The target was the antitoxin of a toxin-antitoxin stability system from Alphaproteobacteria.

Target sequence: MPEIIETTVYRLDELSDGAKDKARAWYREGGFDYGWYDAVYEDFQRIAEILGLNLKTRTVRLMGGGTRQEPCIWFRGFSSQGDGACFESWYSYRKHAPRLIREYAPQNTELHRIADALQAIQRRNFYQLRADASHRGHYYHEYCMSISVERDSPTWQDMTEDAEETIVEALRDLARWLYRQLYREYDYLSSDEVVDETIAANEYTFTEAGRRFG

Starting nanobody, numbered sequentially along the chain: QVQLVESGGGSVQAGGSLRLSCAASGRTLVPYTMAWFRQAPGKERENVAVISRRSDDTYYAESVKGRFTISRDNAKNTVYLQMNSLKPEDTAVYYCAAQSYSLLEQYPRKYFHYWGQGTQVTVSS

A model of the two together, with the target as the first chain:
């Protein structure tokens, strides 16, 4: 026979300070099992398009069957060793990238620098540089990208001596930039103030000791 | 998916006030820049007000500055639009919108990811 068992539950603001800390720890350990990074990925995809990157996609099997295409963007964070972000893309010249990046992200001086560097090296190579970035290995950081650079010249001209290094470092700088945005978003979402607001907005409840119940 | 539902619309005489509310469900609104838009009959939808994720930056269309105030209460998962000194020109369907883009700091923004169904505001003379 079923029976009813009553259990007292507490909102975050009804807990002692020590119990609040436990509730916050619970949220930080398990509350980021969703796409909290979606905004960063969406901005990155638009930035990539502006800069001349065509992000590669991969097929992902859904638990309920079917498939979807996901951009080849990966990260692992936010401890120190081996962490970072990376991506797979093709790259070619994109007209107006320095202006368009300033319109999209007017305050992001690192993106402006990257766009300007890409524009400058493309100009010196008659806008014919192309690159392919592919991920290799078990880690997700900028040095896990294998980047090949070539010049598509109908007159068989070689790229300038600085072209490969410039393109490779620009794409690696972009991966470092991506990781910093992911870290910033995570750090914001995991601060005490934001965690408390998020717990309240989701109406999570806890035991008197601060353990998740419900 | 965050889901947005507006309330508080209605009819009011010119000079009156209304307060619109936008309740979020499905996910919290904590990570989103939030906005109010409006669309009058025969006109294109226009941005009315924007508030940043932590309420530290706001934007208002010139036509509503000094009369409308956007605010948010993340803990209650709600965004508000206080509309004072209403004019017949404010008659429109008002929409709540959320933007998932954390990098864009320039207002007004064109690109909002999530939208409510709208609430009618009618201001009679």
């Amino acid at each position: 026979m079923p029976e009813i068992i009553e259990t007292t539950v507490y909102r975050l603001d009804e807990l002692s300070d020590g119990a609040k800390d436990k509730a916050r720890a619970w949220y930080r350990e398990g509350g980021f099992d969703y796409g909290w990074y979606d905004a960063v990925y969406e901005d990155f995809q638009r930035i990539a398009e502006i800069l001349g990157l065509n992000l590669k996609t991969r097929t992902v099997r859904l638990m309920g069957g079917g498939t979807r295409q996901e951009p080849c963007i990966w990260f692992r964070g936010f401890s120190s060793q081996g962490d970072g972000a990376c991506f797979e893309s093709w790259y070619s010249y994109r007209k107006h990238a320095p202006r368009l990046i300033r319109e999209y992200a007017p305050q992001n001086t690192e993106l402006h620098r990257i766009a300007d560097a890409l524009q400058a090296i493309q100009r010196r190579n008659f806008y014919q540089l192309r690159a392919d970035a592919s991920h290799r290995g078990h880690y997700y950081h900028e040095y896990c990208m294998s980047i090949s650079v070539e010049r598509d010249s109908p007159t068989w001209q070689d790229m300038t001596e600085d072209a490969e290094e410039t393109i490779v470092e620009a794409l690696r700088d972009l991966a470092r930039w991506l990781y910093r945005q992911l870290y910033r978003e995570y750090d914001y979402l995991s601060s005490d103030e934001v965690v408390d607001e998020t717990i309240a907005a989701n109406e999570y409840t806890f035991t008197e000791a601060g353990r998740r119940f419900g | 998916q965050v889901q947005l539902v507006e309330s508080g619309g209605g009819s009011v005489q010119a000079g009156g006030s209304l307060r619109l509310s936008c309740a979020a469900s499905g996910r919290t609104l904590v990570p989103y820049t939030m906005a109010w838009f409006r669309q009058a009959p025969g006109k294109e939808r226009e941005n009315v007000a924007v508030i940043s994720r932590r309420s530290d930056d706001t934007y208002y269309a010139e036509s509503v500055k000094g009369r409308f105030t956007i605010s948010r209460d993340n803990a209650k998962n709600t965004v508000y639009l206080q509309m004072n000194s209403l004019k017949p020109e404010d008659t429109a369907v008002y929409y709540c919108a959320a933007q998932s883009y954390s990098l864009l700091e320039q207002y007004p923004r064109k690109y909002f990811h999530y939208w409510g169904q709208g609430t009618q505001v009618t201001v009679s003379s």

All structures and binding effects here were computed, not measured.

## Step 1: Arg54 to Ile

Predicted binding of the target after the substitution of arginine 54 to isoleucine deteriorated. In CDR2 of the starting binder, Arg54 lay against the target's Tyr188 and formed a salt bridge with its Glu193. Isoleucine is shorter and uncharged, so it cannot pair with a carboxylate. The variant could not be placed reliably on the target, and the starting design remained the incumbent.

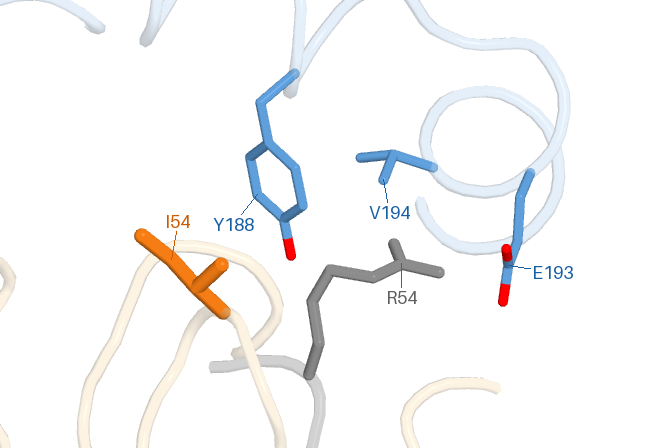
Arginine 54 to isoleucine, overlaid on the earlier pose, with the old side chain gray, the new one orange and the target's Tyr188, Glu193 and Val194 blue. Here and below, any dashes link polar atoms that lie close in one sampled model; the description keeps to bonds found in a majority of the models.

## Step 2: Arg54 to Asn

The binder with arginine 54 to asparagine was predicted to underperform the incumbent. Its placement was also uncertain, and it was dropped. Asparagine can form hydrogen bonds but, like isoleucine, lacks arginine's reach and charge. Together, the two steps suggested that the target's Glu193 called for a long, positive partner.

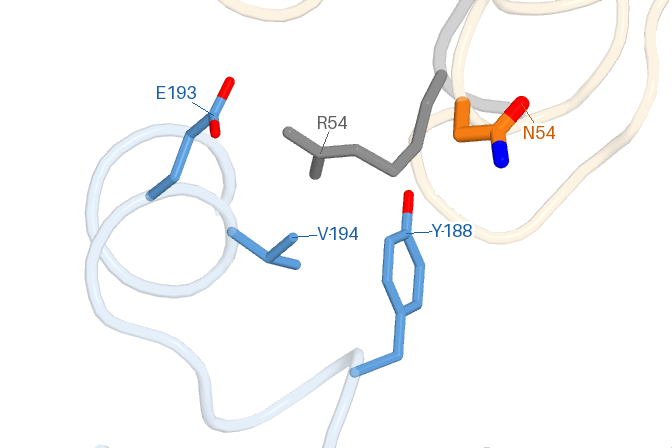
Arginine 54 to asparagine, overlaid on the earlier pose beside the target's Tyr188, Glu193 and Val194.

## Step 3: His113 to Met

The histidine 113 to methionine variant, set against the incumbent, was a weaker predicted binder. His113, in CDR3, only grazed the target's Glu42, yet with methionine no dependable binding arrangement emerged. So slight a contact hardly explained the loss, although a nonpolar side chain may have been ill suited to charged surroundings. Histidine stayed.

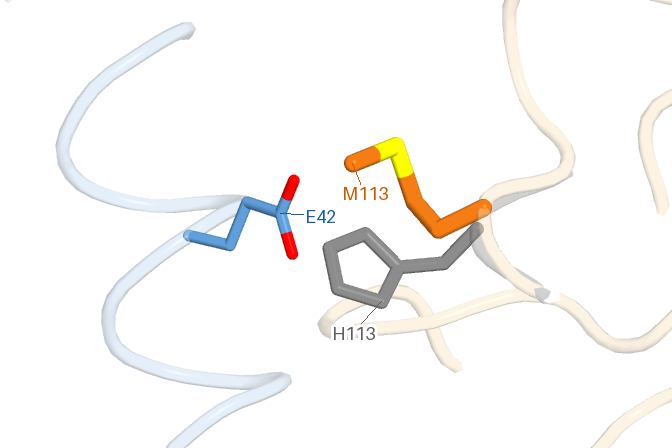
Histidine 113 to methionine, overlaid on the earlier pose near the target's Glu42.

## Step 4: His113 to Asp

With histidine 113 changed to aspartate, recognition of the target was expected to improve greatly. This variant became the incumbent.

The local contact did not explain the gain, since Asp113 sat near the target's Glu42, a like charge. The target's Arg46 was also nearby and may have offered compensation unavailable to methionine. Elsewhere, the binder's Arg27 gained a salt bridge with the target's Asp38, its Val30 packed against the target's Tyr188, and its framework Ala75 formed a backbone-to-backbone hydrogen bond with the target's Ala201. The benefit may have come from better seating of the whole binder.

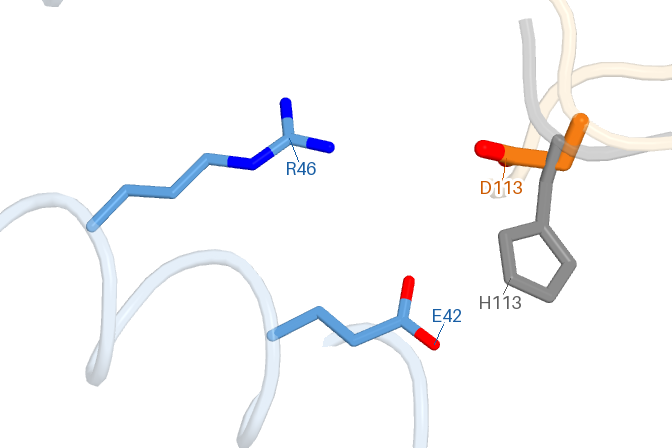
Histidine 113 to aspartate, with the target's Glu42 and Arg46.

## Step 5: Pro31 to Ile

Modelled binding after proline 31 to isoleucine improved, and the substitution was carried forward. In CDR1, Pro31 had brushed the target's Glu185, whereas Ile31 brushed its Leu189. The binder also lost the Arg27 salt bridge and the Val30 packing just gained, so the contacts gave no clear reason for the improvement. Possibly isoleucine suited a hydrophobic neighbor, or removing the proline ring relaxed the loop.

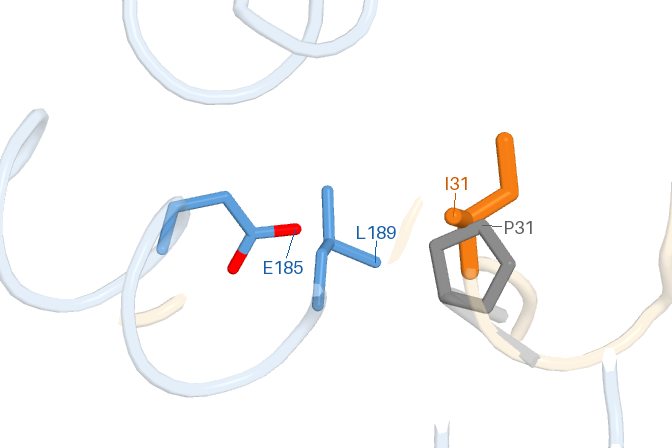
Proline 31 to isoleucine, with the target's Glu185 and Leu189.

## Step 6: Ser100 to Lys

The binder with serine 100 to lysine fell short of the incumbent in the predictions and was discarded. Ser100, in CDR3, lightly touched the target's Ala39. Lysine found no lasting partner, despite the acidic residues nearby, and the binder shifted. Its Tyr101 gained packing on the target's Glu42, and its Leu103 on the target's Ala39 and Glu185. However, its Thr28 left the target's Thr198, and the Ala75 backbone bond disappeared. The long side chain probably fitted poorly here.

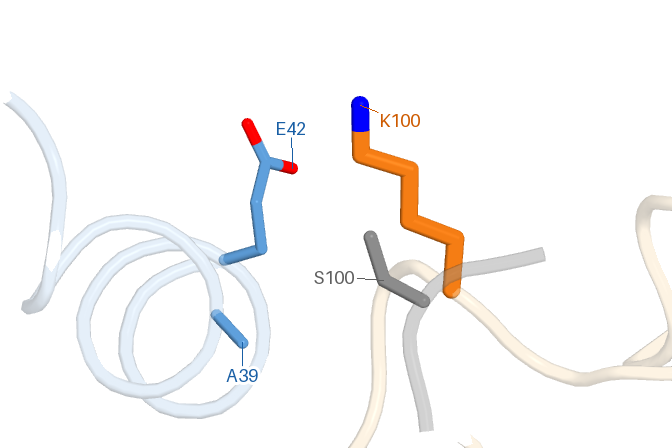
Serine 100 to lysine, with the target's Ala39 and Glu42.

## Step 7: Positions 27, 53 and 102

The variant combining arginine 27 to glycine, arginine 53 to threonine and serine 102 to arginine was a far weaker predicted binder than the incumbent. In the incumbent, Arg27 rested on the target's Tyr34, while Arg53 formed a salt bridge with the target's Glu185 and packed against its Tyr188. The binder's Ser102 only skimmed the target's Asp43 and Tyr104.

The variant had no reliable placement and was set aside. It removed two contacting arginines and added bulk to CDR3, so no single substitution could be blamed.

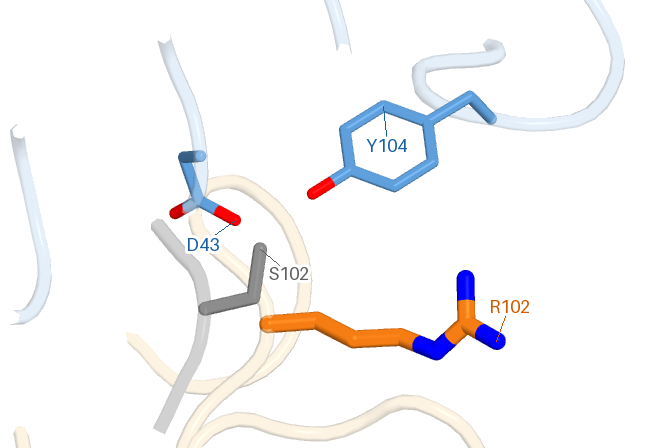
Serine 102 to arginine, with the target's Asp43 and Tyr104.

## Step 8: Val30 to Leu

With valine 30 changed to leucine, predicted recognition of the target deteriorated sharply, so valine was retained. In CDR1, Val30 packed against the target's Val194 and made a backbone hydrogen bond to its Tyr188. Leucine kept that bond but packed against the target's Glu197 instead, and the binder moved.

The binder's Thr28 lost its contact with the target's Ala201. Its Arg54 lost both packing and salt bridge with the target's Glu193, ending up near a like charge, the target's Arg184. One extra carbon and a different branch point apparently sufficed to dislodge neighboring interactions.

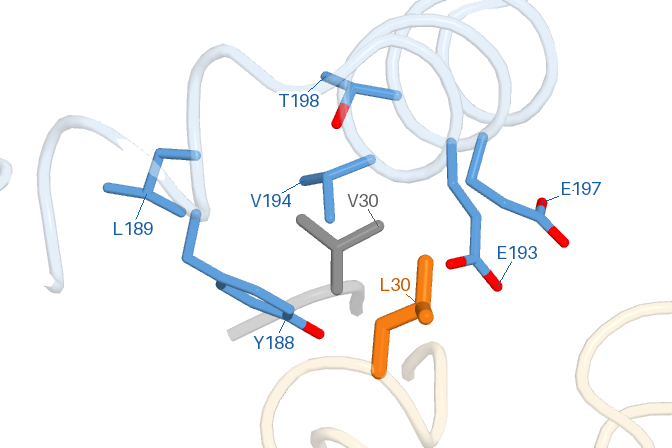
Valine 30 to leucine, with target residues including Tyr188, Val194 and Glu197.

## Step 9: Positions 55, 101 and 102

After serine 55 to glycine, tyrosine 101 to serine and serine 102 to threonine, computed binding improved. All three passed into the new incumbent.

Position 55, in CDR2, made no persistent contact before or after. In CDR3, Tyr101 had by then only a glancing contact with the target's Ala39. Ser101 instead hydrogen-bonded to the target's Asp43, as did the backbone of Thr102. The binder's Ser100 and Arg54 gained hydrogen bonds to the target's Glu42 and Tyr188, respectively, and its Arg27 regained the salt bridge with the target's Asp38. The binder gave up Leu103's backbone bond to the target's Asp43 and Thr28's packing on the target's Thr198.

Small hydroxyl-bearing residues plausibly let the loop nestle against the acidic helix, although the credit belonged to the set as a whole.

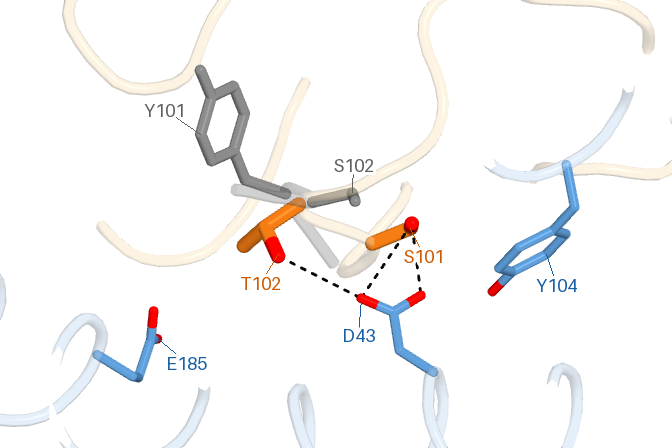
Tyrosine 101 to serine and serine 102 to threonine, with the old binder overlaid on the new pose beside the target's Asp43, Tyr104 and Glu185.

## Step 10: Arg53 to Trp

The binder with arginine 53 to tryptophan was predicted to underperform the incumbent by a wide margin. It found no convincing position on the target and was dropped. Tryptophan could in principle pack against the target's Tyr188, as Arg53 did, but could not replace the salt bridge to its Glu185. Tested alone, this substitution suggested that the CDR2 site needed arginine's charge, its slender shape or both.

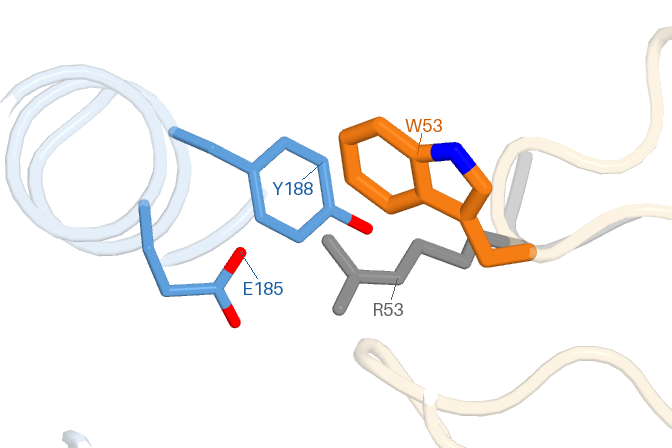
Arginine 53 to tryptophan, overlaid on the earlier pose beside the target's Glu185 and Tyr188.

## Step 11: Positions 53, 102 and 103

The variant with arginine 53 to asparagine, threonine 102 to glycine and leucine 103 to proline was a much weaker modelled binder than the incumbent, which stood. No trustworthy complex emerged.

Asparagine removed the charge facing the target's Glu185, and glycine may have loosened the backbone that bonded to its Asp43. Proline constrained CDR3 where Leu103 had packed among the target's Asp43, Ile47, Tyr104, Ala105 and Trp177. Any of these could have contributed.

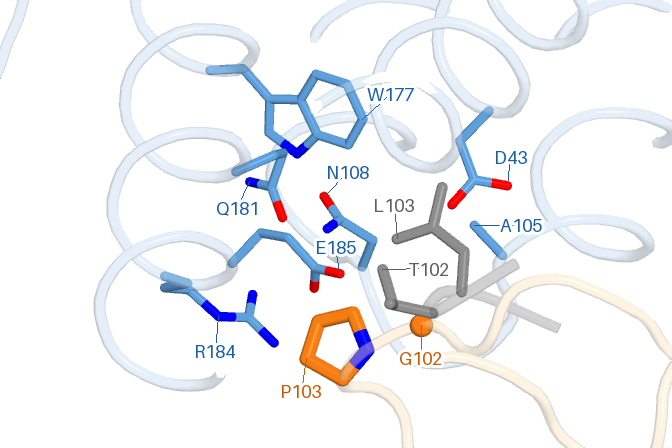
Leucine 103 to proline and threonine 102 to glycine, overlaid on the earlier pose near target residues including Asp43, Ala105 and Trp177.

## Step 12: Positions 28, 101 and 102

With threonine 28 changed to leucine, serine 101 to tyrosine and threonine 102 to serine, recognition was expected to deteriorate markedly. None was kept.

The binder shifted, and its CDR1 residue 28 packed on the target's Thr198 instead of Ala201. Tyr101 merely grazed the target's Ala39 and Ser102 had no stable contact, so both hydrogen bonds to the target's Asp43 vanished. The binder's Leu104 gained packing on that aspartate, but its Arg54 lost the bond to the target's Tyr188, while its Asn77 and Ser100 left the target's Ala201 and Ala39, respectively. This supported the reading of step 9, though the accompanying Leu28 prevented a clean test.

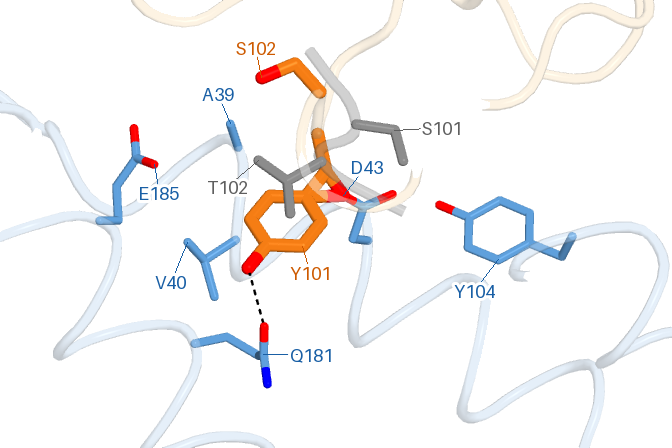
Serine 101 to tyrosine and threonine 102 to serine, with target residues including Ala39, Asp43 and Tyr104.

## Step 13: Arg109 to Ala

Predicted binding after arginine 109 to alanine remained comparable, and the incumbent was unchanged. Neither side chain at this CDR3 position engaged the target consistently. Positive charge without a partner seemed to add little, even against an acidic target.

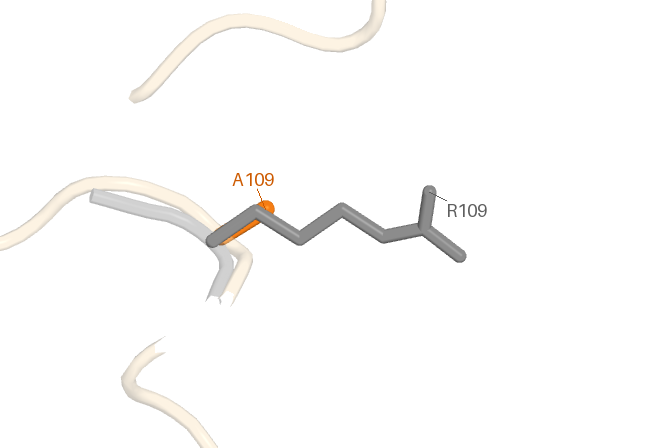
Arginine 109 to alanine, with no target residue close enough to show.

## Step 14: Leu29 to Ile

The binder with leucine 29 to isoleucine roughly matched the incumbent in predicted binding and did not replace it. Neither isomer made a sustained contact with the target. This probably explained why a conservative change was tolerated here in CDR1, unlike at the neighboring Val30.

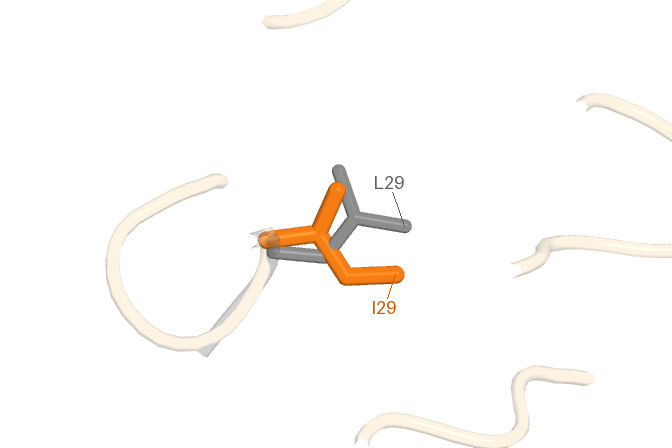
Leucine 29 to isoleucine, with no target residue within drawing range.

## Step 15: Positions 103, 104 and 105

The variant with leucine 103 to arginine, leucine 104 to histidine and glutamate 105 to serine was a far weaker predicted binder than the incumbent and was discarded.

The binder's Arg103 gave up leucine's largely hydrophobic contacts and sat near the target's positively charged Arg46. His104 traded packing on the target's Tyr104 for hydrogen bonds to its Asp43 and Arg184 and packing on its Trp177. Ser105 touched the target's Tyr104, whereas Glu105 had packed on its Pro106 and Gln107 and hydrogen-bonded to the latter. The binder's Ser100 and Ser101 lost their hydrogen bonds, and its Arg27 exchanged the salt bridge for contact with the target's Tyr34. The new polar contacts apparently could not offset the combined losses.

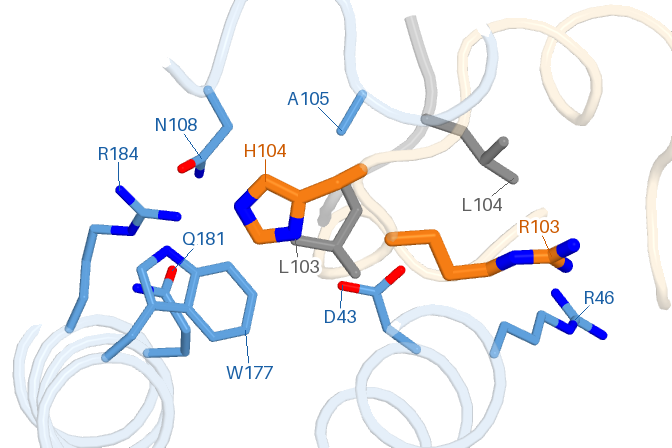
Leucine 103 to arginine and leucine 104 to histidine, with the old binder overlaid on the new pose beside target residues including Asp43, Arg46, Trp177 and Arg184.

## What the predictions favored

The best design came from step 9 and was predicted to bind far better than the start, with a confidently modelled interface. It carried proline 31 to isoleucine, serine 55 to glycine, tyrosine 101 to serine, serine 102 to threonine and histidine 113 to aspartate.

Final sequence: QVQLVESGGGSVQAGGSLRLSCAASGRTLVIYTMAWFRQAPGKERENVAVISRRGDDTYYAESVKGRFTISRDNAKNTVYLQMNSLKPEDTAVYYCAAQSSTLLEQYPRKYFDYWGQGTQVTVSS

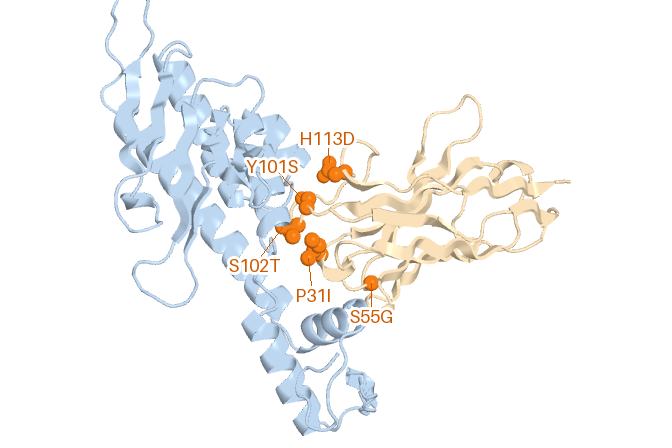
The final complex, with the target pale blue, the binder pale orange and side chains differing from the start as orange spheres.

The predictions favored long, positive side chains facing the target's carboxylates: the binder's Arg53 at Glu185, its Arg54 at Glu193 and Glu197 and, less consistently, its Arg27 at Asp38. In CDR1 they favored compact Val30 against the target's Val194, with isoleucine next to it at 31. The framework contributed too, with Asn74 bonding to the target's Glu197, and Ala75 and Asn77 meeting its Ala201.

In CDR3, they favored small hydroxyl-bearing residues at 100 to 102, beside the target's Glu42 and Asp43, and hydrophobic Leu103 against the target's Ile47, Tyr104 and Trp177. The evidence at 101 to 103 came only from combined substitutions. Aspartate was preferred at binder position 113, where the final model showed a salt bridge to the target's Arg46.

The predictions argued against removing the binder's arginines at 53 and 54, enlarging its residues at 30 or 100, placing methionine at 113 and, more tentatively, putting proline or a positive charge at 103.